# Fitting an antibody to a charged site on an Rrf2 regulator

This site asks a binder to handle both signs of charge in a small space. The target, an Rrf2 family transcriptional regulator from Anaerolineae, presents a cluster of carboxylates with lysines close by, bordered by aromatic side chains and exposed backbone. A group placed to pair with one charge can easily land beside another that repels it.

The target sequence: MNEAVHNYIRTKKIDSFQKLRLLLFLHRHPHMRVSSQELAHRLHLGDTLLIETILADLRQSGLVTQMGNNYQLPDEPELKLYLQQLASAFEHPVTRQELLKQVKPTRVPAPL

The starting antibody Fv, with heavy and light variable domains: VH: EVQLVESGGGLVQPGGSLRLSCAASGLNLSDEATRWVRQAPGKGLEWVSLIALFDVTFYADSVKGRFIISRHNSKNILYLQMNSLRAEDTAVYFCARRDPQNNKKVWGQGTAVTVSA VL: DIQLTQSPSFLSASVGDRVTITCRASQGIEMDLAWYQQKPGRAPKLLIYAADNLQSGVPSRFSGSGSGTVFTLTISSLQPEDFATYYCQQTYTIPVTFGQGTKLEIK

Predicted complex (target, then binder):
């Protein structure tokens, strides 16, 4: 997994497996306009509040846009390049493990 | 308030060089891609160059090898170094990017470049 | 590179008219098309992104449609402030490209 992918994950705060899963799902359906309820269903998650929290974080990082109650990927060609690199890293066993290590959330409160 | 302000345009002879600047306020240029777009007098818009995260750069074929896009993160300034200028490079040059908070496009006012003997 | 051809290049219309501008791509670009408005001496203003999404703050008389290779911008009831040049832009691949423009003037 190249350094640009690592830096992108850190800079855009892709810091959980569920954020990564949601981004890769939208990347596979690049023009899909989908509610948080539909995303919860498609990702097999029973918690709409979790999905809404993830979407709020991704919107703040500029990785999704919202129109009404629907979400989609931004219409930016350079975003496609980075998302394709993330998808490729996820498909290979070695780079997948590196990717999953990096996207795990910090589990304990940070030192003061 | 988000603002982009171009400067550095002027009159230059063919074969000469010029460096354009785009100063940003209310946005951090290092966190999103930023681009140059130009418009020749009486003509349409032409995409020129883009600098993405981590200084990955892209150029239109018409300027490749002659123009260099760069950015200075601490000054929050985007540059376009234009070398070996030609008459067809005569245009108003705009910098532009997305505001990721609201997905709106932010454009500067443009700076005029004239390449003439 | 993906070429965009707008039609018509020039359009004369009256306040209150319905106008339609077409953008045709040289290859499929899915829905990765934007529409911009530009007035003389001003920077372009984004109207529509992703073929049919109205940018916030843009009047609802503007609408976009299309996918693949053919796209349209429609103004349902032309207002005096709508006389401008309109550009389509593809965002499917780099290099990004623009259509040649459509100048909309008062009849």
């Amino acid at each position: 997994m190249n350094e640009a992918v690592h830096n992108y994950i850190r800079t855009k705060k892709i810091d959980s497996f569920q954020k990564l899963r949601l981004l890769l799902f939208l990347h596979r359906h690049p023009h899909m306009r989908v509610s948080s309820q539909e995303l919860a269903h498609r990702l097999h998650l029973g918690d709409t509040l979790l999905i809404e929290t993830i979407l709020a974080d991704l919107r703040q990082s500029g990785l999704v846009t919202q129109m009404g109650n629907n979400y989609q990927l931004p219409d930016e060609p350079e975003l496609k390049l980075y998302l394709q690199q993330l998808a490729s890293a996820f498909e290979h066993p070695v780079t997948r493990q590196e990717l999953l290590k990096q996207v795990k959330p910090t589990r304990v409160p940070a030192p003061l | 308030e988000v603002q982009l302000v171009e400067s550095g345009g002027g009159l230059v002879q063919p074969g000469g060089s010029l460096r354009l600047s785009c100063a940003a306020s209310g946005l951090n240029l290092s966190d999103e891609a930023t681009r140059w777009v130009r418009q020749a007098p009486g003509k349409g818009l032409e995409w020129v160059s883009l600098i993405a995260l981590f200084d990955v750069t892209f150029y239109a074929d018409s300027v490749k090898g002659r123009f260099i896009i760069s950015r200075h993160n601490s000054k929050n300034i985007l540059y376009l170094q234009m070398n070996s200028l030609r008459a067809e490079d005569t245009a108003v040059y705009f910098c532009a990017r997305r505001d990721p908070q609201n997905n709106k496009k932010v454009w500067g006012q443009g700076t005029a470049v004239t390449v003439s003997a | 590179d993906i070429q965009l051809t707008q039609s018509p290049s020039f359009l004369s219309a009256s306040v209150g008219d319905r106008v339609t501008i077409t953008c045709r791509a040289s290859q499929g670009i899915e829905m990765d098309l934007a529409w911009y408005q530009q007035k003389p001496g001003r920077a372009p203003k984004l109207l529509i992104y992703a073929a049919d999404n109205l940018q916030s703050g843009v009047p609802s008389r503007f609408s976009g449609s299309g996918s693949g290779t053919v796209f349209t911008l429609t103004i349902s009831s032309l207002q005096p402030e709508d006389f401008a040049t309109y550009y389509c832009q593809q965002t499917y691949t780099i290099p990004v490209t623009f259509g040649q423009g459509t100048k909309l003037e008062i009849k």

All structures and binding outcomes here are computed, and none is measured. Numbering runs sequentially along each chain and follows no antibody scheme. Binder residues are labelled heavy or light, and residues with neither label belong to the target. Each mutant is built on the working design, the best one so far, and compared with it.

## 1. Heavy F54P

Once heavy F54P is made, the binder is predicted to grip the target far more tightly than the starting design does. In CDR-H2, heavy Phe54 lies against Asn7 and Tyr8 on the target's first helix, whereas proline meets Ala4 and Asn7. The compact ring may fit the helix better or stiffen the loop, though the contacts alone do not explain so large a gain. The mutation is carried forward.

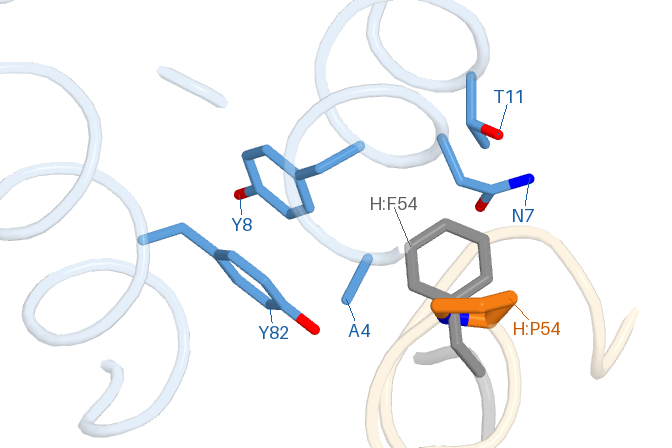
Heavy F54P, with the old side chain in gray, the new one in orange, and target residues including Ala4, Asn7 and Tyr8 in blue. Throughout, dashed lines are the polar contacts of just the one model drawn; some don't hold up in repeat predictions, and the text doesn't count them.

## 2. Heavy E32L

With heavy E32L, predicted binding weakens. Heavy Glu32 in CDR-H1 forms a salt bridge with Lys12 but sits near the like charges of Glu76 and Glu78. Leucine only grazes Lys12, Ser61 and Gly62, and heavy Arg35 loses its bridge to Glu76. The lost ion pairs probably outweigh any relief from repulsion, and the glutamate stays.

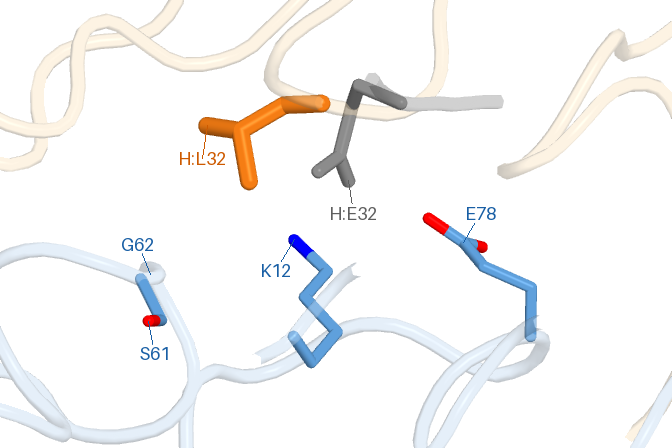
Heavy E32L beside target Lys12, Ser61, Gly62 and Glu78.

## 3. Light A50L and light I94L

The binder with light A50L and light I94L is predicted to be comparable to the working design. In CDR-L2, light Ala50 has a backbone hydrogen bond to Asp75, which leucine exchanges for packing against Gln72 and Asp75. In CDR-L3, either side chain at light position 94 rests on Pro77. The pair offers no evident advantage, and neither mutation is kept.

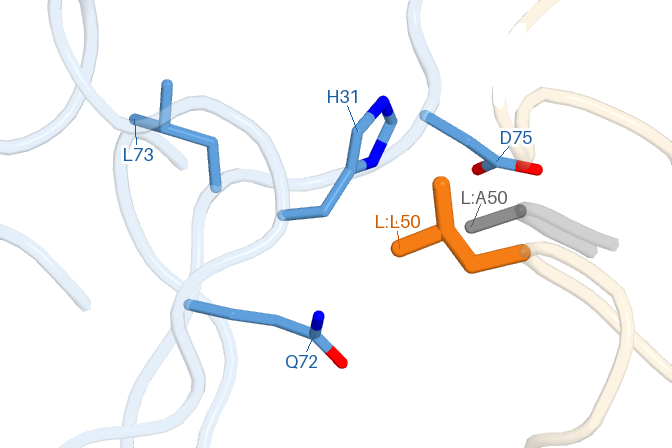
Light A50L with target His31, Gln72, Leu73 and Asp75.

## 4. Heavy L53Y

The thing to know about heavy L53Y is that it greatly weakens the modelled interaction. Heavy Leu53 in CDR-H2 nestles against Tyr8 and Thr11 and has a backbone hydrogen bond to Tyr82. Tyrosine keeps that bond, contacts Asn7 and Tyr8, and adds a hydrogen bond to Thr11, but heavy Pro54 loses touch with Asn7. The larger ring may disturb how the loop sits on the helix. Leucine is retained.

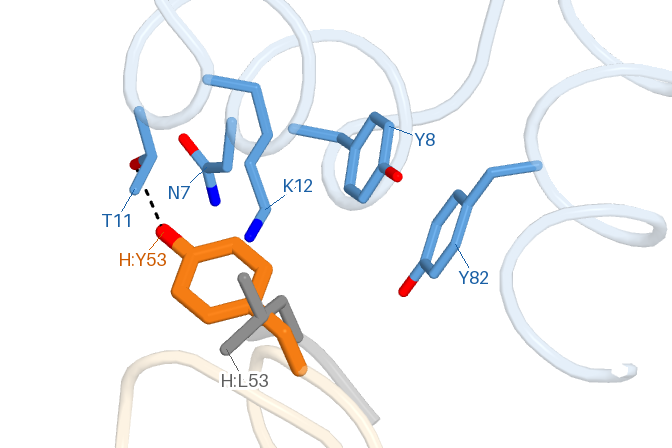
Heavy L53Y among target Asn7, Tyr8, Thr11 and Tyr82.

## 5. Heavy F58G and light T91I

The interface with heavy F58G and light T91I is predicted to be far worse than that of the working design. Beforehand, heavy Phe58 in CDR-H2 covers Leu81, while light Thr91 in CDR-L3 hydrogen-bonds to Asp75 and touches Pro77. The mutant cannot be placed reliably on the target, so its contacts are unknown. Removing the aromatic ring, putting hydrocarbon beside a carboxylate, or both could be responsible. Both mutations are dropped.

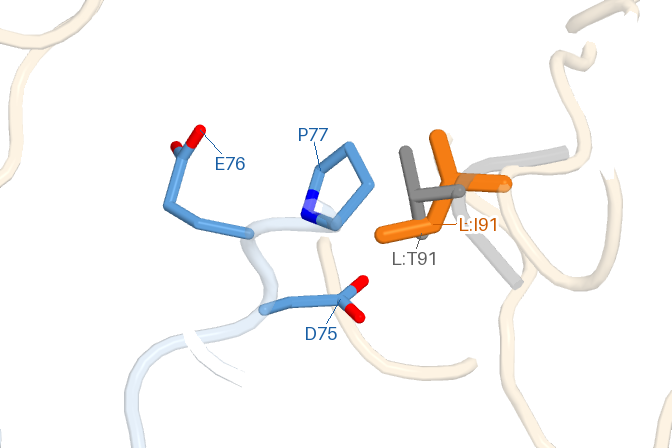
Light T91I near target Asp75, Glu76 and Pro77.

## 6. Light Y49F

Light Y49F is expected to be neutral for binding. Light Tyr49, a framework residue, makes only glancing contact with Asp75, and phenylalanine lies more fully against it. The hydroxyl appears to contribute little, and the working design keeps its tyrosine.

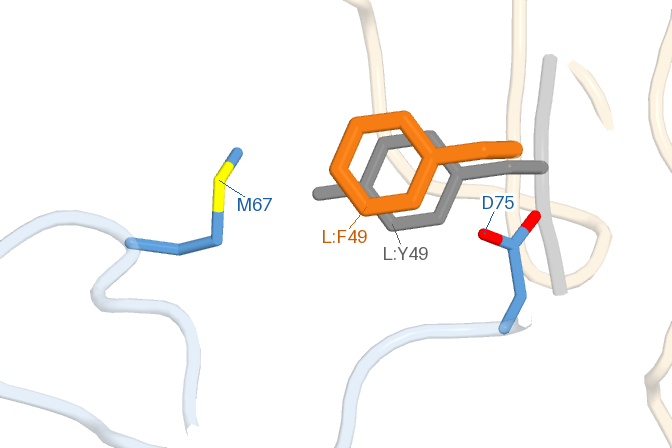
Light Y49F with target Met67 and Asp75.

## 7. Heavy R98W and light M31T

Once heavy R98W and light M31T are made, the binder is predicted to hold the target far more loosely. Heavy Arg98 in CDR-H3 pairs with Glu76, hydrogen-bonds to the Gly62 backbone and lies along Pro74, while light Met31 in CDR-L1 contacts His31. No dependable bound structure emerges for the mutant. A bulky, neutral indole plausibly cannot do the arginine's several jobs, but the methionine change may also contribute. Neither is adopted.

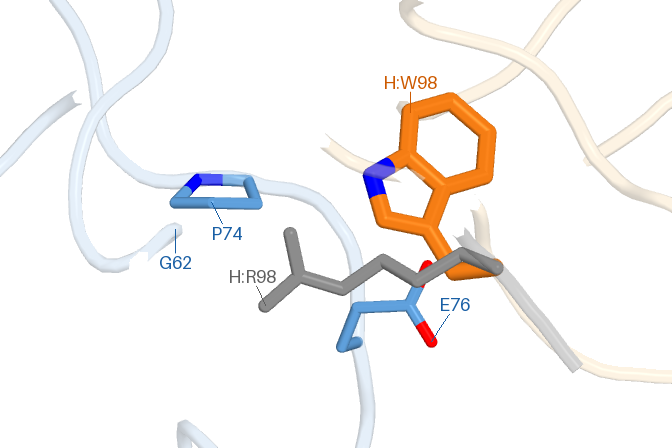
Heavy R98W, laid onto the earlier design's pose, with target Gly62, Pro74 and Glu76.

## 8. Heavy E32D and light D32S

With heavy E32D and light D32S, predicted binding improves. The shorter heavy Asp32 keeps the Lys12 salt bridge and remains near Glu78, but is no longer close to Glu76. In CDR-L1, light Asp32 pairs with Lys80 while crowding the like charge of Asp75, whereas serine hydrogen-bonds to both.

Reduced repulsion may explain the gain, which comes despite the loss of heavy Arg98's bridge to Glu76 and light Ala50's backbone bond to Asp75. Neither mutation can take the credit alone, and both enter the working design.

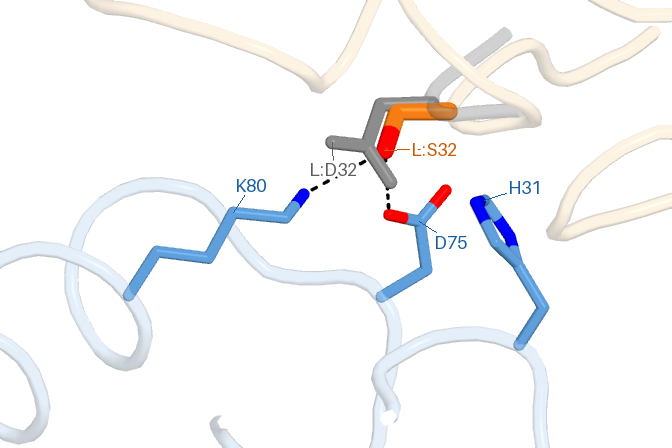
Light D32S beside target His31, Asp75 and Lys80.

## 9. Heavy Q101L

The binder with heavy Q101L is computed to be on a par with the working design. Heavy Gln101 in CDR-H3 hydrogen-bonds to the backbone of Gln60, and leucine leans on that residue instead. One modest contact seems to replace another, and glutamine stays.

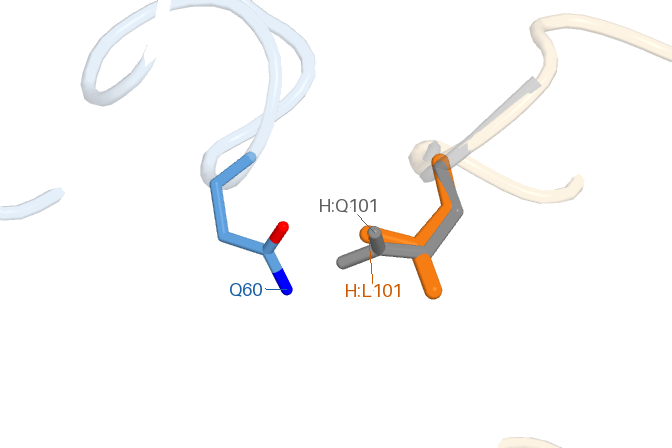
Heavy Q101L next to target Gln60.

## 10. Light N53G

The main point about light N53G is that it leaves the predicted interaction about as strong as before. Light Asn53 in CDR-L2 rests against Met67, while glycine only brushes Met67 and Arg33. That packing is apparently dispensable, but removing it gains nothing, and the mutation is set aside.

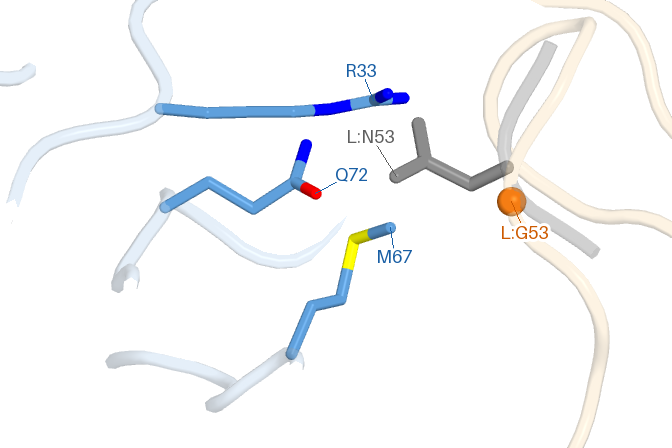
Light N53G with target Arg33, Met67 and Gln72.

## 11. Light N53S

The modelled interface with light N53S is about equal to that of the working design. Serine trades the asparagine's Met67 contact for a hydrogen bond to Arg33, and light Ala50 comes away from Asp75. Together with the glycine result, this suggests a position tolerant of small side chains. Asparagine remains.

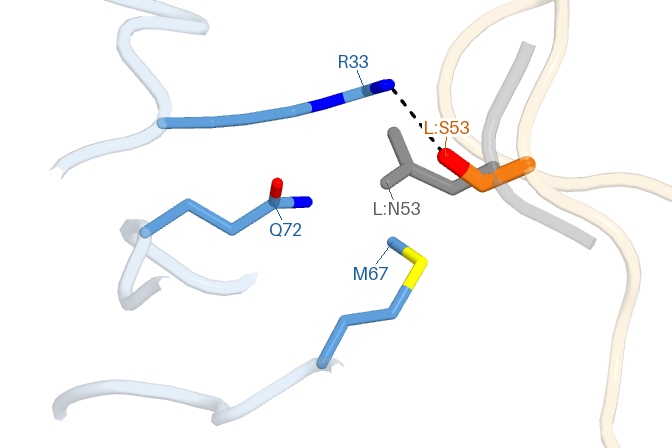
Light N53S with target Arg33, Met67 and Gln72.

## 12. Heavy D32E and heavy P100V

Heavy D32E with heavy P100V is expected to be neutral for binding. The restored glutamate, like the aspartate, pairs with Lys12 and lies near Glu78. In CDR-H3, heavy Pro100 scarcely reaches Arg59, Ser61 and Gly62, whereas valine settles against Gly62. Heavy Arg98 also regains its bridge to Glu76. The mutations may each do little or may cancel, and neither is carried forward.

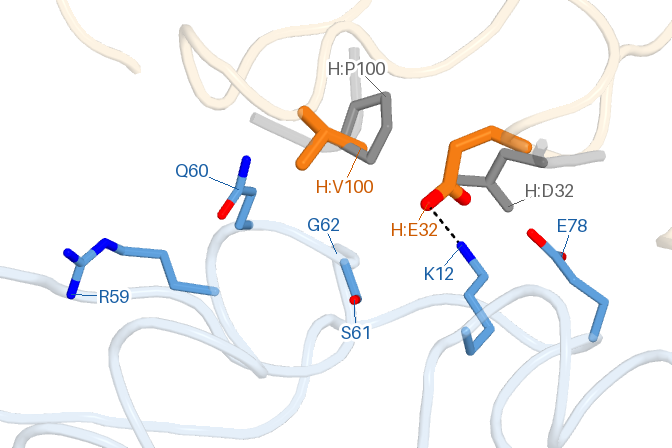
Heavy D32E and heavy P100V with target Lys12, Arg59 through Gly62, and Glu78.

## 13. Heavy P100I

Once heavy P100I is made, the binder is predicted to grip the target more tightly. Isoleucine lies against both Ser61 and Gly62, which proline only skims. Heavy Arg98 gains packing on Gly62 and light Tyr92 a backbone hydrogen bond to Lys80, while heavy Asn103 leaves Thr65 and light Ala50 leaves Asp75. A longer nonpolar side chain probably fills the room beside two small target residues, and removing proline may also let the loop adjust. The mutation joins the working design.

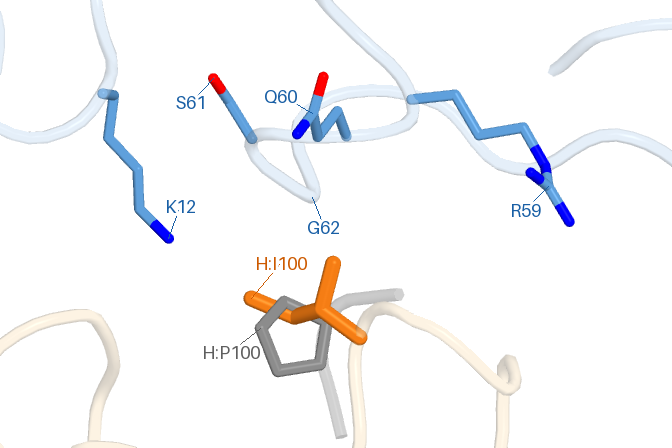
Heavy P100I with target Lys12 and Arg59 through Gly62.

## 14. Heavy D32V and heavy Q101H

With heavy D32V and heavy Q101H, computed binding weakens. Valine gives up the Lys12 salt bridge for faint contact with Lys12 and Gly62. Histidine loses the glutamine's bond to the Gln60 backbone and finds no stable partner. Heavy Arg35 again loses its bridge to Glu76. The resemblance to heavy E32L points to the missing acid, although a cost from histidine cannot be excluded. Both mutations are discarded.

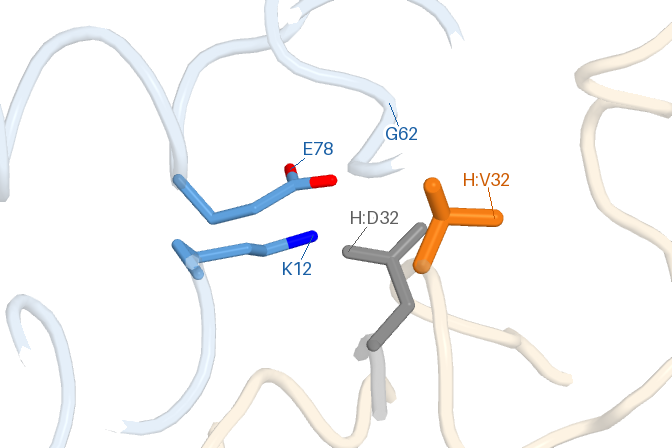
Heavy D32V near target Lys12, Gly62 and Glu78.

## 15. Heavy A52Y and light D52Y

The binder with heavy A52Y and light D52Y is predicted to be weaker than the working design. Heavy Ala52 in CDR-H2 touches Glu78, and tyrosine extends that contact to Tyr8 and Tyr82. In CDR-L2, the salt bridge from light Asp52 to Arg33 gives way to simple packing. The lost ion pair or crowding in CDR-H2 could each account for the decline, and neither tyrosine is kept.

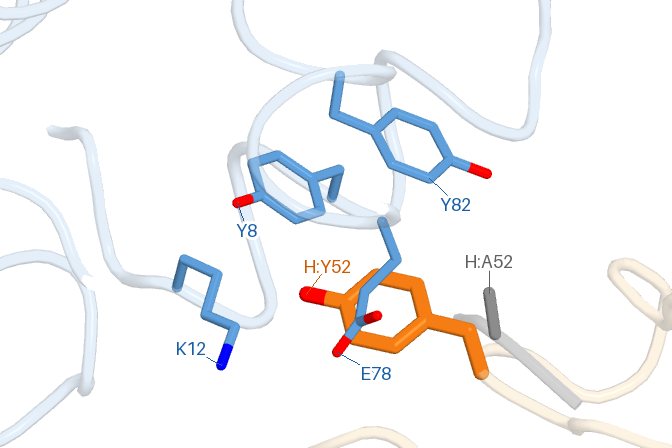
Heavy A52Y among target Tyr8, Lys12, Glu78 and Tyr82.

## 16. Light T91N

The thing to know about light T91N is that it leaves predicted binding essentially unchanged. Asparagine replaces the threonine's hydrogen bond to Asp75 with packing against Asp75 and Pro77. That bond therefore seems replaceable, although this does not settle which mutation harms mutant 5. Threonine stays.

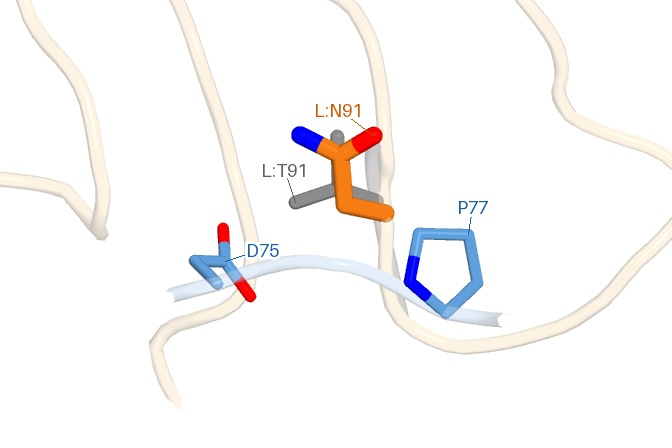
Light T91N beside target Asp75 and Pro77.

## The resulting design and what the target wants

The best design overall is mutant 13, which carries heavy E32D, F54P and P100I together with light D32S. It is predicted to bind far better than the starting antibody, and its interface is modelled with confidence.

Its sequence: VH: EVQLVESGGGLVQPGGSLRLSCAASGLNLSDDATRWVRQAPGKGLEWVSLIALPDVTFYADSVKGRFIISRHNSKNILYLQMNSLRAEDTAVYFCARRDIQNNKKVWGQGTAVTVSA VL: DIQLTQSPSFLSASVGDRVTITCRASQGIEMSLAWYQQKPGRAPKLLIYAADNLQSGVPSRFSGSGSGTVFTLTISSLQPEDFATYYCQQTYTIPVTFGQGTKLEIK

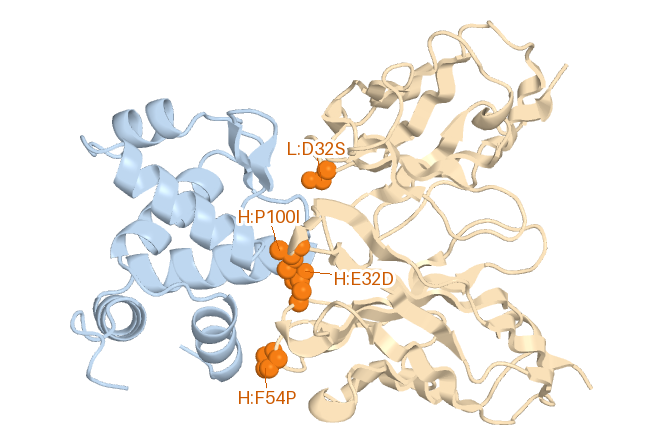
The whole final complex, with the target in pale blue, the binder in pale orange, and side chains that differ from the start as orange spheres.

The predictions favor nonpolar side chains sized to the local surface. Against the target's first helix, that means proline at heavy 54 and leucine at heavy 53, with aromatic residues faring much worse at both. Beside Ser61 and Gly62, it means isoleucine at heavy 100. Heavy F54P and heavy P100I are the two gains traceable to single mutations.

Around the charged residues, the favored design places an acid at heavy 32 for Lys12, while heavy Arg35 pairs with Glu76 and Glu78 and heavy Lys105 with Glu76. A small, neutral hydrogen-bonding residue at light 32 appears to suit Asp75, though its benefit is seen only alongside heavy E32D. Heavy Arg98, heavy Phe58 and light Asp52 are prudent to keep, with the caveat that each is replaced only in a double mutant. Light 49, light 53 and heavy 101 tolerate the single mutations tried, as does light 91 with asparagine.

The predictions argue against trading salt bridges for hydrophobic contact and against adding bulky rings merely to touch more of the target. They favor close, compact packing around a set of well-paired charges.